The starting design is a 67-residue minibinder that lays two helices and an N-terminal loop against its target, an Inovirus Gp2 family protein from Comamonadaceae. Every structure and binding effect described here is a computational prediction, not a measurement.

Target sequence: MHPKIHTLRGPFGLGELVKKIETSATSLKKRTRTARKKIKAVTREHRRIAKVKGLYATALTLTYAKEADFCPKHVTRFINCLRAKLKRQGHALLYVWILERASALHYHLVLWVPRGFAISHADLAKWWPWGSTWTERCRKVSAWIHYISKPECKAHLPISARAYGYGGLDELGKDAAHKAMLPHWLKAMVDKSAKVRRVTKVGWVDMNTGEVYESPWVWTPCGPRLKPLVAATGGTDGA

Starting design: MKKYDLSEFDGIENFSLPKLVAASGKLYKIGQEYLASDYFSEEEKDILREKMEVFKEQAMELLDLMT

Modelled complex:
């Protein structure tokens, strides 16, 4: 028996349900990739490059005196100034930055620079006029990167802010960073240089070959489930 | 058909990751049950299907990257 619609006012209409679904989808999107995974891969590649070129890790903190002064272009301006100074000395800039809000809004940077390279106090004040700066030797880069890339810090960033940035990878490093962001199950199936992207309603597609990789997971009304193993009679589905 | 109280999804944008995943699965189940029922018109169901497809794609991407 169908309930009478006018006597059974539902707890909500279409709009309320759609709003919850949209909020959930947006929240899932914000969580799909963490700074930690990408930045760890980039740091590994920076270490490889730095070993060959005799570069050393330096930690730099750029702090806003007033959070209201925040502008996403400020870190780019700083990086451009730094890159120009290193270029005049014959060096490319290898960098990672992570934006964090704690007691103040600030950037943590890891720079790979030649021995003896220093940024004068005058240059630091000119390049970062919105607050304070601090530099120090970075002895344990992996531990520092792990610490500053914690996911909880990203939930409180300004809406327009990028959570992290990096640069100075060679072609091998760019390929490794791309591969690091692929699903774990997919990493084992593709080579180092593969360009694989998720295509809506299709799956993970190699942009060079057109090969489609299907997820081993399926989304069900009861939530996510791992696909059953395929019986041996199915042929290629078991690959 | 069951009637659901959506208030448990208030503040879902602030849930921890495990809680977000669990709540998202439950919300997906609720949406599927309404699509299978007569509660919404066919026009309303078309809107719901579209939004659920976007949601499913985001959930699948997150699940793949977690594994």
């Amino acid at each position: 028996m169908h309930p009478k619609i006018h006597t059974l006012r539902g707890p909500f209409g279409l709009g309320e349900l759609v709003k919850k679904i949209e909020t959930s989808a947006t929240s899932l999107k914000k969580r799909t990739r963490t700074a930690r995974k990408k930045i760890k891969a980039v740091t590994r590649e920076h270490r490889r490059i730095a070993k060959v070129k005799g570069l050393y890790a330096t930690a730099l903190t750029l702090t806003y005196a007033k959070e209201a002064d925040f502008c996403p272009k400020h870190v780019t301006r700083f990086i451009n100034c730094l890159r120009a100074k290193l270029k005049r000395q014959g060096h490319a800039l290898l960098y990672v930055w992570i934006l964090e809000r704690a007691s103040a809004l600030h950037y943590h940077l890891v720079l790979w620079v030649p021995r003896g390279f220093a940024i004068s106090h005058a240059d630091l004040a000119k390049w970062w006029p919105w607050g304070s700066t601090w530099t120090e030797r970075c002895r344990k880069v992996s531990a520092w990167i792990h610490y500053i890339s914690k996911p909880e810090c990203k939930a409180h960033l300004p809406i327009s802010a990028r959570a992290y940035g990096y640069g100075g990878l060679d072609e091998l490093g760019k390929d490794a960073a791309h591969k690091a962001m692929l699903p774990h199950w997919l990493k084992a199936m593709v080579d180092k240089s593969a360009k694989v992207r998720r295509v809506t309603k299709v799956g993970w597609v190699d942009m060079n070959t057109g090969e489609v990789y299907e997820s081993p997971w399926v989304w069900t009304p009861c939530g996510p489930r791992l696909k059953p193993l395929v019986a041996a009679t199915g042929g290629t589905d078991g690959a | 058909m069951k009637k659901y109280d959506l208030s448990e999804f208030d503040g879902i944008e602030n849930f921890s990751l495990p809680k977000l995943v669990a709540a998202s699965g439950k919300l997906y189940k609720i949406g599927q049950e309404y699509l299978a029922s007569d509660y919404f018109s066919e026009e309303e169901k078309d809107i719901l299907r579209e939004k659920m497809e976007v949601f499913k794609e985001q959930a699948m991407e997150l699940l793949d990257l977690m594994t």

Much of the binder lies along a target helix running roughly from Leu14 to Thr32. The far end of the binder's second helix reaches another target surface, rich in tryptophan (Trp185, Trp204, Trp217, Trp219) and bordered by Arg198. Each step is compared with the current lead, initially this design.

## Step 1: L62M and D64Y

Together, L62M and D64Y appear to have no effect on predicted binding. In the second helix, Met62 keeps target Leu28 and Arg31 but loses Thr32. Tyr64 gives up the aspartate's hydrogen bonds to target Trp204 and Ser215 and leans on Arg198, which may compensate. Neither mutation is kept.

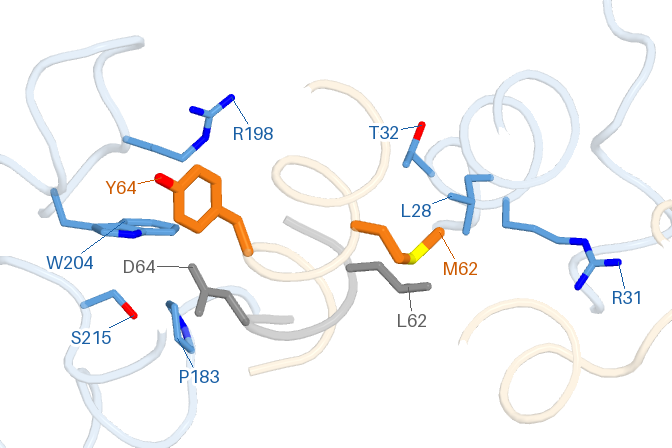
D64Y and L62M near target Leu28, Arg31, Arg198 and Trp204, with old side chains gray, new ones orange and target residues blue. Throughout, dashed lines are the polar contacts of just the one model drawn; only those that persist from model to model count as bonds in the text.

## Step 2: K56L

The binder is changed by K56L, and no net effect on binding is predicted. Either side chain at this second-helix position rests against target Trp219, suggesting that the ring needs only a hydrocarbon neighbor. The current lead keeps Lys56.

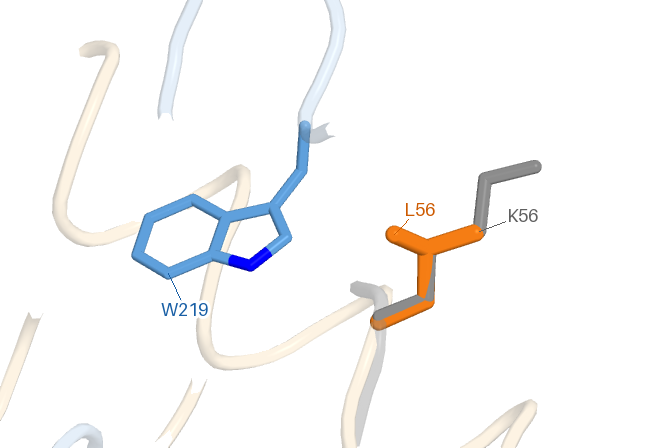
K56L beside target Trp219.

## Step 3: L6Y and F40W

As for L6Y and F40W, the binder is expected to bind about as well as before. Both loop residues trade partners: Tyr6 loses target Phe12 and Lys20, while Trp40 picks up target Phe12 and loses Gly13 and Leu17. The larger rings seem only to redistribute contact, and neither is kept.

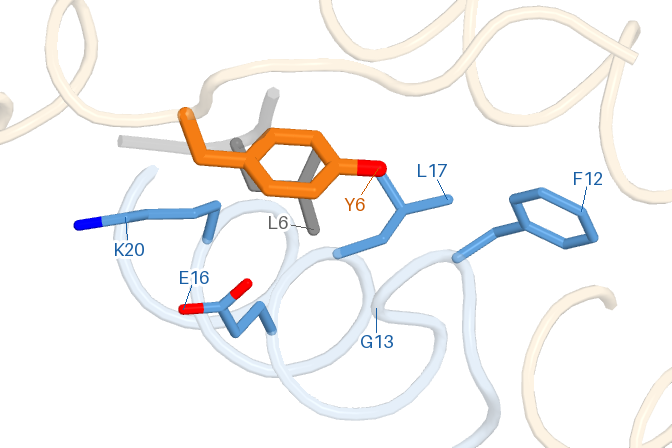
L6Y with target Phe12, Glu16, Leu17 and Lys20.

## Step 4: L6N

With L6N, the modelled binder holds the target much as the current lead does. Asn6 leaves target Leu17 and Lys20 but hydrogen-bonds to Glu16, plausibly an even exchange of nonpolar for polar contact. Binder Leu6 stays.

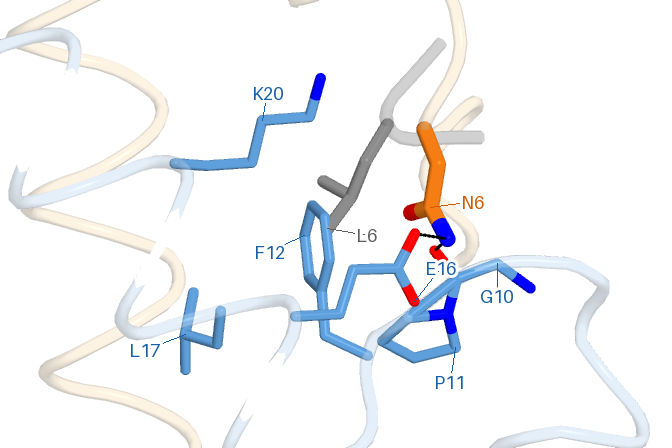
L6N with target Phe12, Glu16, Leu17 and Lys20.

## Step 5: L63I and L65F

L63I and L65F appear to improve predicted binding greatly. Near the end of the second helix, Ile63 touches target Trp217 and Pro224, as the leucine did. Phe65 leaves target Thr32, Pro183 and Trp204 to lie against Thr34, Lys37 and Met181. Farther off, binder Ile12 and Glu13 move from target Thr23 to Leu28. This step alone cannot divide the credit between the mutations, and the double mutant becomes the current lead.

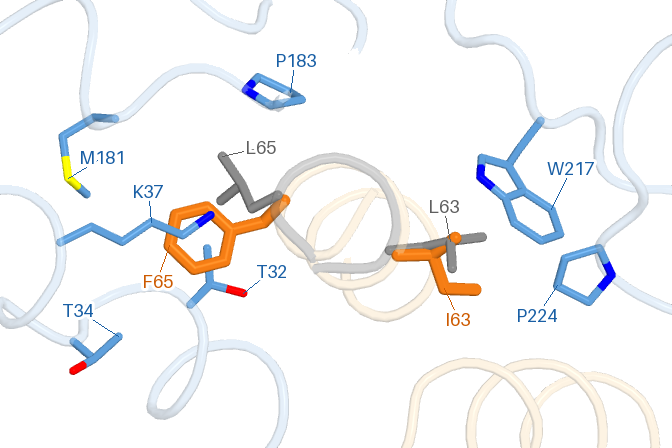
L65F and L63I among target Thr34, Lys37, Met181, Trp217 and Pro224.

## Step 6: Y34F

The first helix is changed by Y34F, with no net effect on computed binding. Without the hydroxyl, the ring loses its hydrogen bond to the backbone of target Phe12 but still covers Leu14 and Leu17. That bond seems dispensable, though the current lead keeps Tyr34.

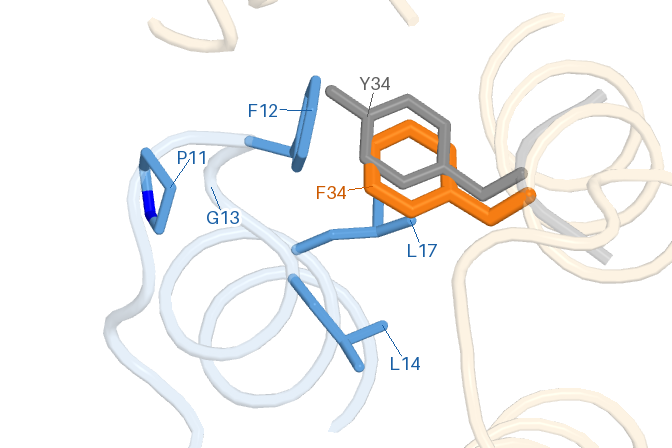
Y34F beside target Phe12, Leu14 and Leu17.

## Step 7: E43L

As for E43L, predicted binding ends up about where it was. Glu43, in the binder's second helix, has no stable partner on the target, and leucine only grazes target His2. A hydrophobic side chain probably earns little with so little to bury it against, and it is not kept.

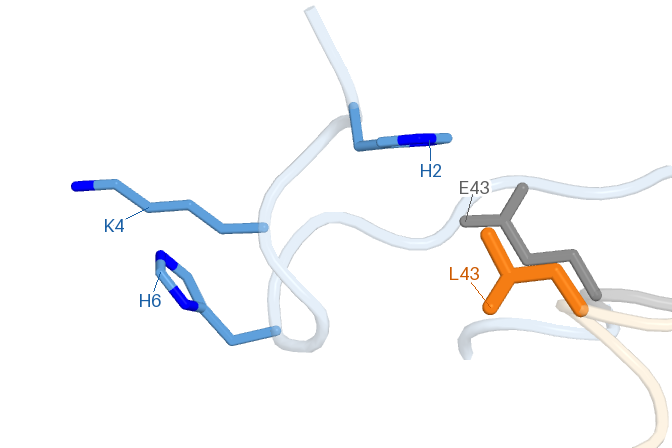
E43L near target His2, Lys4 and His6.

## Step 8: K2V and V54F

With K2V and V54F, the binder is predicted to hold the target far more loosely. Loop position 2 makes no lasting contact either way. In the second helix, Val54 only brushes target Ala25, whereas Phe54 presses against it, and binder Ile12 and Glu13 slip back to target Thr23. The ring may be too bulky for the gap, although its effect is not isolated. Both mutations are dropped.

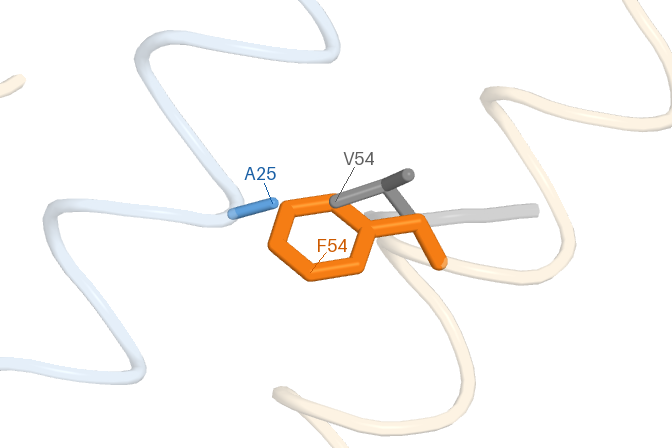
V54F facing target Ala25.

## Step 9: E61L and L62A

E61L and L62A appear to impair modelled binding severely. In the second helix, Leu61 touches target Arg198 and Trp204 but cannot form the glutamate's salt bridge to that arginine. The short Ala62 loses target Arg31 and meets Leu28 instead. Lost charge pairing, lost bulk or both could be responsible, and the current lead stands.

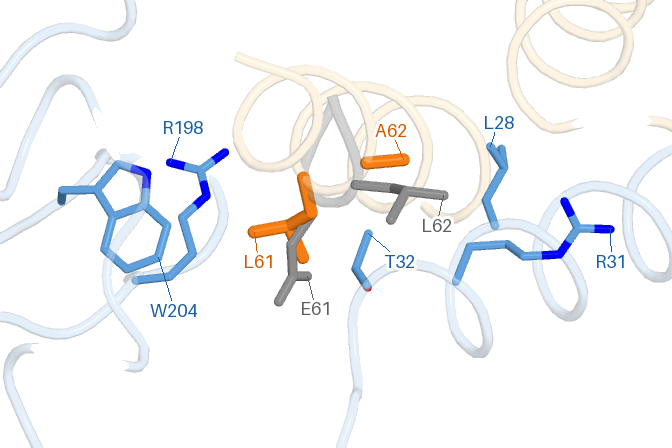
E61L and L62A with target Leu28, Arg31, Arg198 and Trp204.

## Step 10: F65L

The binder is changed by F65L, and what follows is a predicted enhancement of binding. The restored leucine leaves target Thr34, Lys37 and Met181 and settles back against Thr32, Pro183 and Trp204, a niche that seems to suit it better than a rigid ring. This design becomes the current lead.

It differs from the start only by L63I, so the large gain in step 5 can now be assigned to that mutation. Isoleucine branches closer to the backbone and may fit target Trp217 and Pro224 more snugly, but the unchanged partners do not explain the gain.

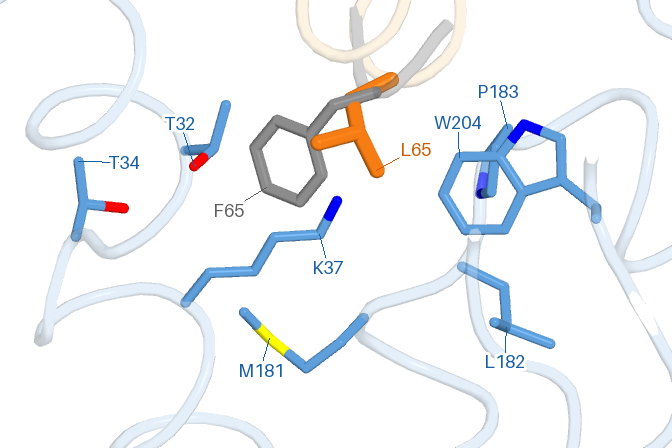
F65L among target Thr32, Thr34, Met181, Pro183 and Trp204.

## Step 11: L62A

As for L62A alone, the binder is computed to bind about as well as before. Leu62 lies against target Arg31 and Thr32, while alanine only skims Leu28 and Thr32. Binder Phe15 and Met66 gain contact with target Arg31, perhaps compensating. This points to E61L as the likelier cause of the loss in step 9, though binder position 65 differed there. Leu62 stays.

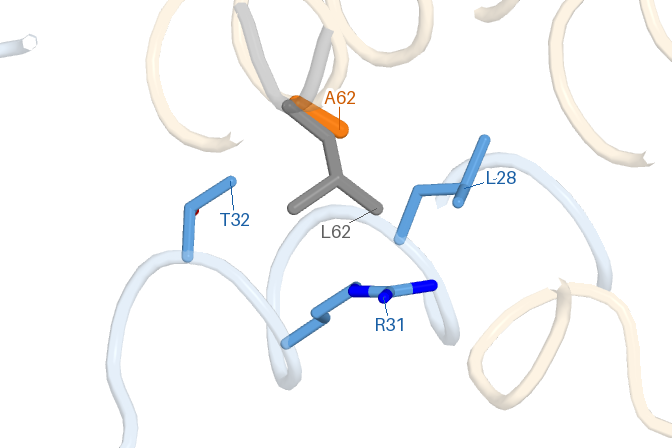
L62A beside target Leu28, Arg31 and Thr32.

## Step 12: Y39L and D64I

With Y39L and D64I, the expected hold on the target is much looser. Loop residue 39 still touches target Phe12. Ile64 stays near target Trp185 and Ser215 but loses the hydrogen bonds to both and to Trp204, and binder Glu57 loses its salt bridge to target Arg198. Unpaired polar groups are a plausible cost, though Y39L may contribute. Neither mutation is kept.

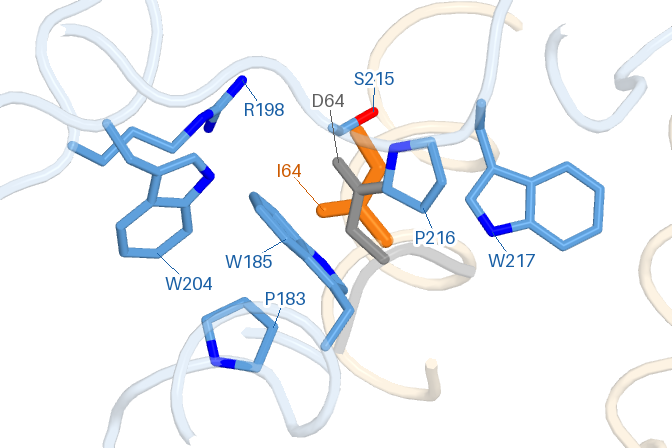
D64I among target Trp185, Trp204, Ser215 and Trp217.

## Step 13: V21I and D64F

V21I and D64F appear to weaken predicted binding greatly, and the binder shifts on the target. In the first helix, Ile21 keeps target Trp217 but loses Pro224. Phe64 trades the aspartate's side-chain hydrogen bonds for contact with target Trp217, Val218 and Trp219. Added bulk at either position could displace the binder, and both mutations are dropped.

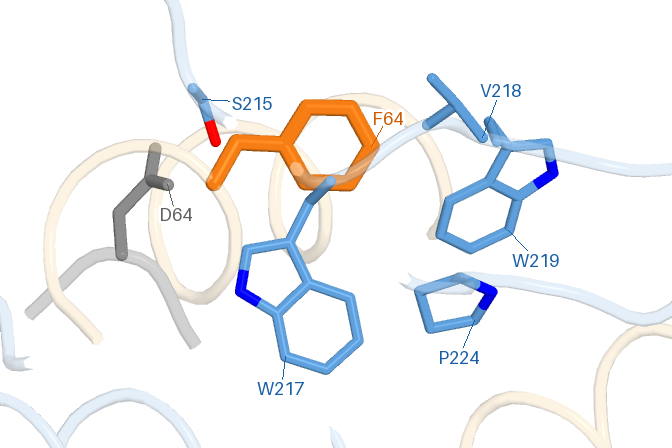
D64F with target Ser215, Trp217, Val218 and Trp219, the old binder superimposed on the new pose.

## Step 14: Y28W

The first helix is changed by Y28W, and no net effect follows for modelled binding. Both rings lie against target Trp219, so tyrosine probably already supplies the aromatic surface this spot can use. Binder Tyr28 stays.

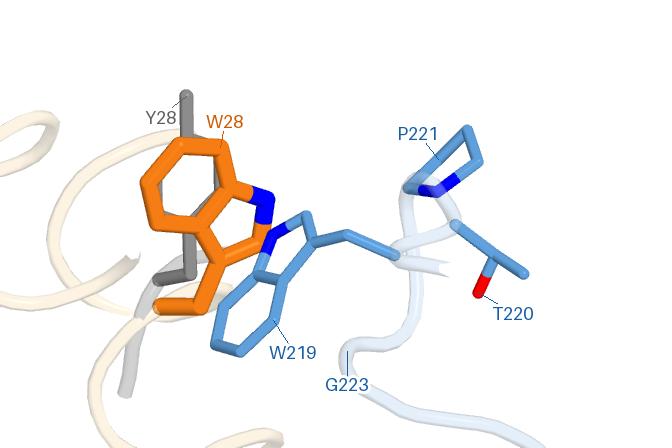
Y28W beside target Trp219 and Pro221.

## Step 15: L6F and E50D

As for L6F and E50D, the binder ends up with much the same predicted affinity. Phe6 adds target Glu16 to its neighbors Leu17 and Lys20, while position 50, in the second helix, has no consistent target contact before or after. The loop again seems tolerant, and the current lead is unchanged.

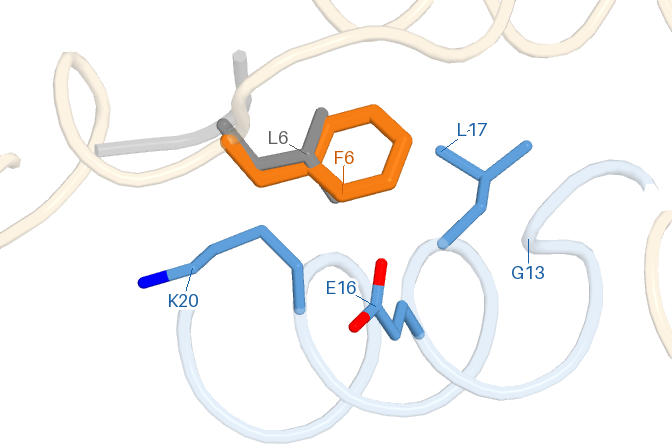
L6F with target Glu16, Leu17 and Lys20.

## Step 16: E61V and L65F

With E61V and L65F, the binder is predicted to bind far more loosely. Val61 touches target Thr32 and Arg198 but offers no negative charge, and Phe65 again leaves the niche by target Pro183 and Trp204. Step 10 shows that phenylalanine carries a cost, and the larger loss here suggests that valine adds to it. Binder Glu61 has no salt bridge in the current lead, so its value may lie in a broader attraction to the arginine. Neither mutation is kept.

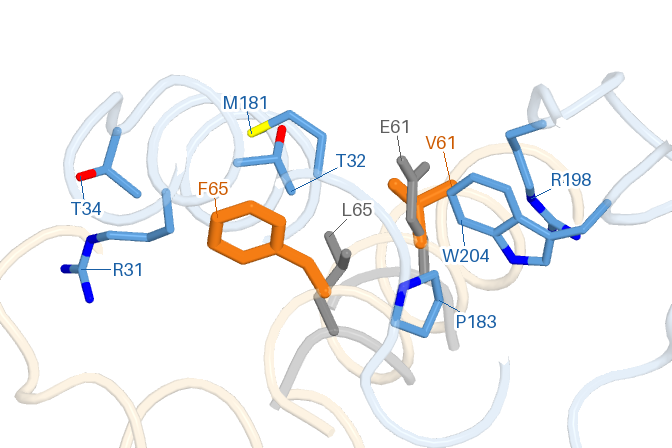
L65F and E61V among target Thr32, Met181, Pro183, Arg198 and Trp204.

## What the target wants

The best design overall is the start with L63I alone, which is predicted to bind far better than the start itself.

Final design: MKKYDLSEFDGIENFSLPKLVAASGKLYKIGQEYLASDYFSEEEKDILREKMEVFKEQAMELIDLMT

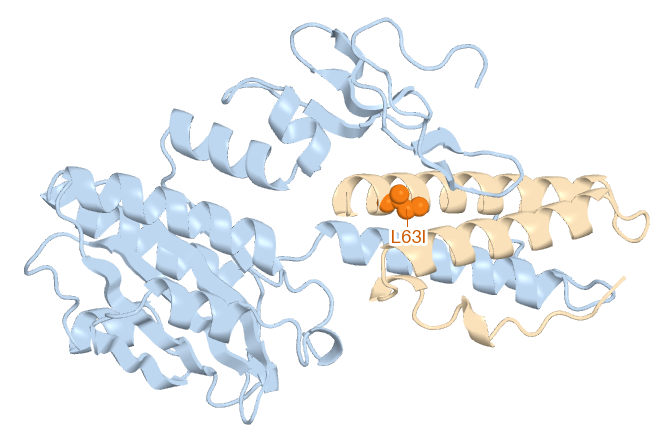
The whole final complex, with the target pale blue, the binder pale orange and the L63I side chain as orange spheres.

The predictions put most weight on the end of the binder's second helix. They favor isoleucine over leucine at 63, against target Trp217 and Pro224, and leucine over phenylalanine at 65, against target Thr32, Pro183 and Trp204. Less certainly, they favor glutamate at 61 beside target Arg198, and aspartate at 64 for hydrogen bonds to target Trp204 and Ser215. Both acids are replaced only in double mutants, and tyrosine at 64 is tolerated in the starting design alongside L62M.

Binder positions 6, 28, 34, 40, 43, 50, 56 and 62 accept the substitutions tried without predicted gain. The predictions argue against aliphatic replacements for Glu61 and, with the same caution about paired mutations, against isoleucine or phenylalanine at 64 and a large ring at 54. Overall, they favor closely fitting aliphatic side chains at 63 and 65, with the neighboring acids left in place.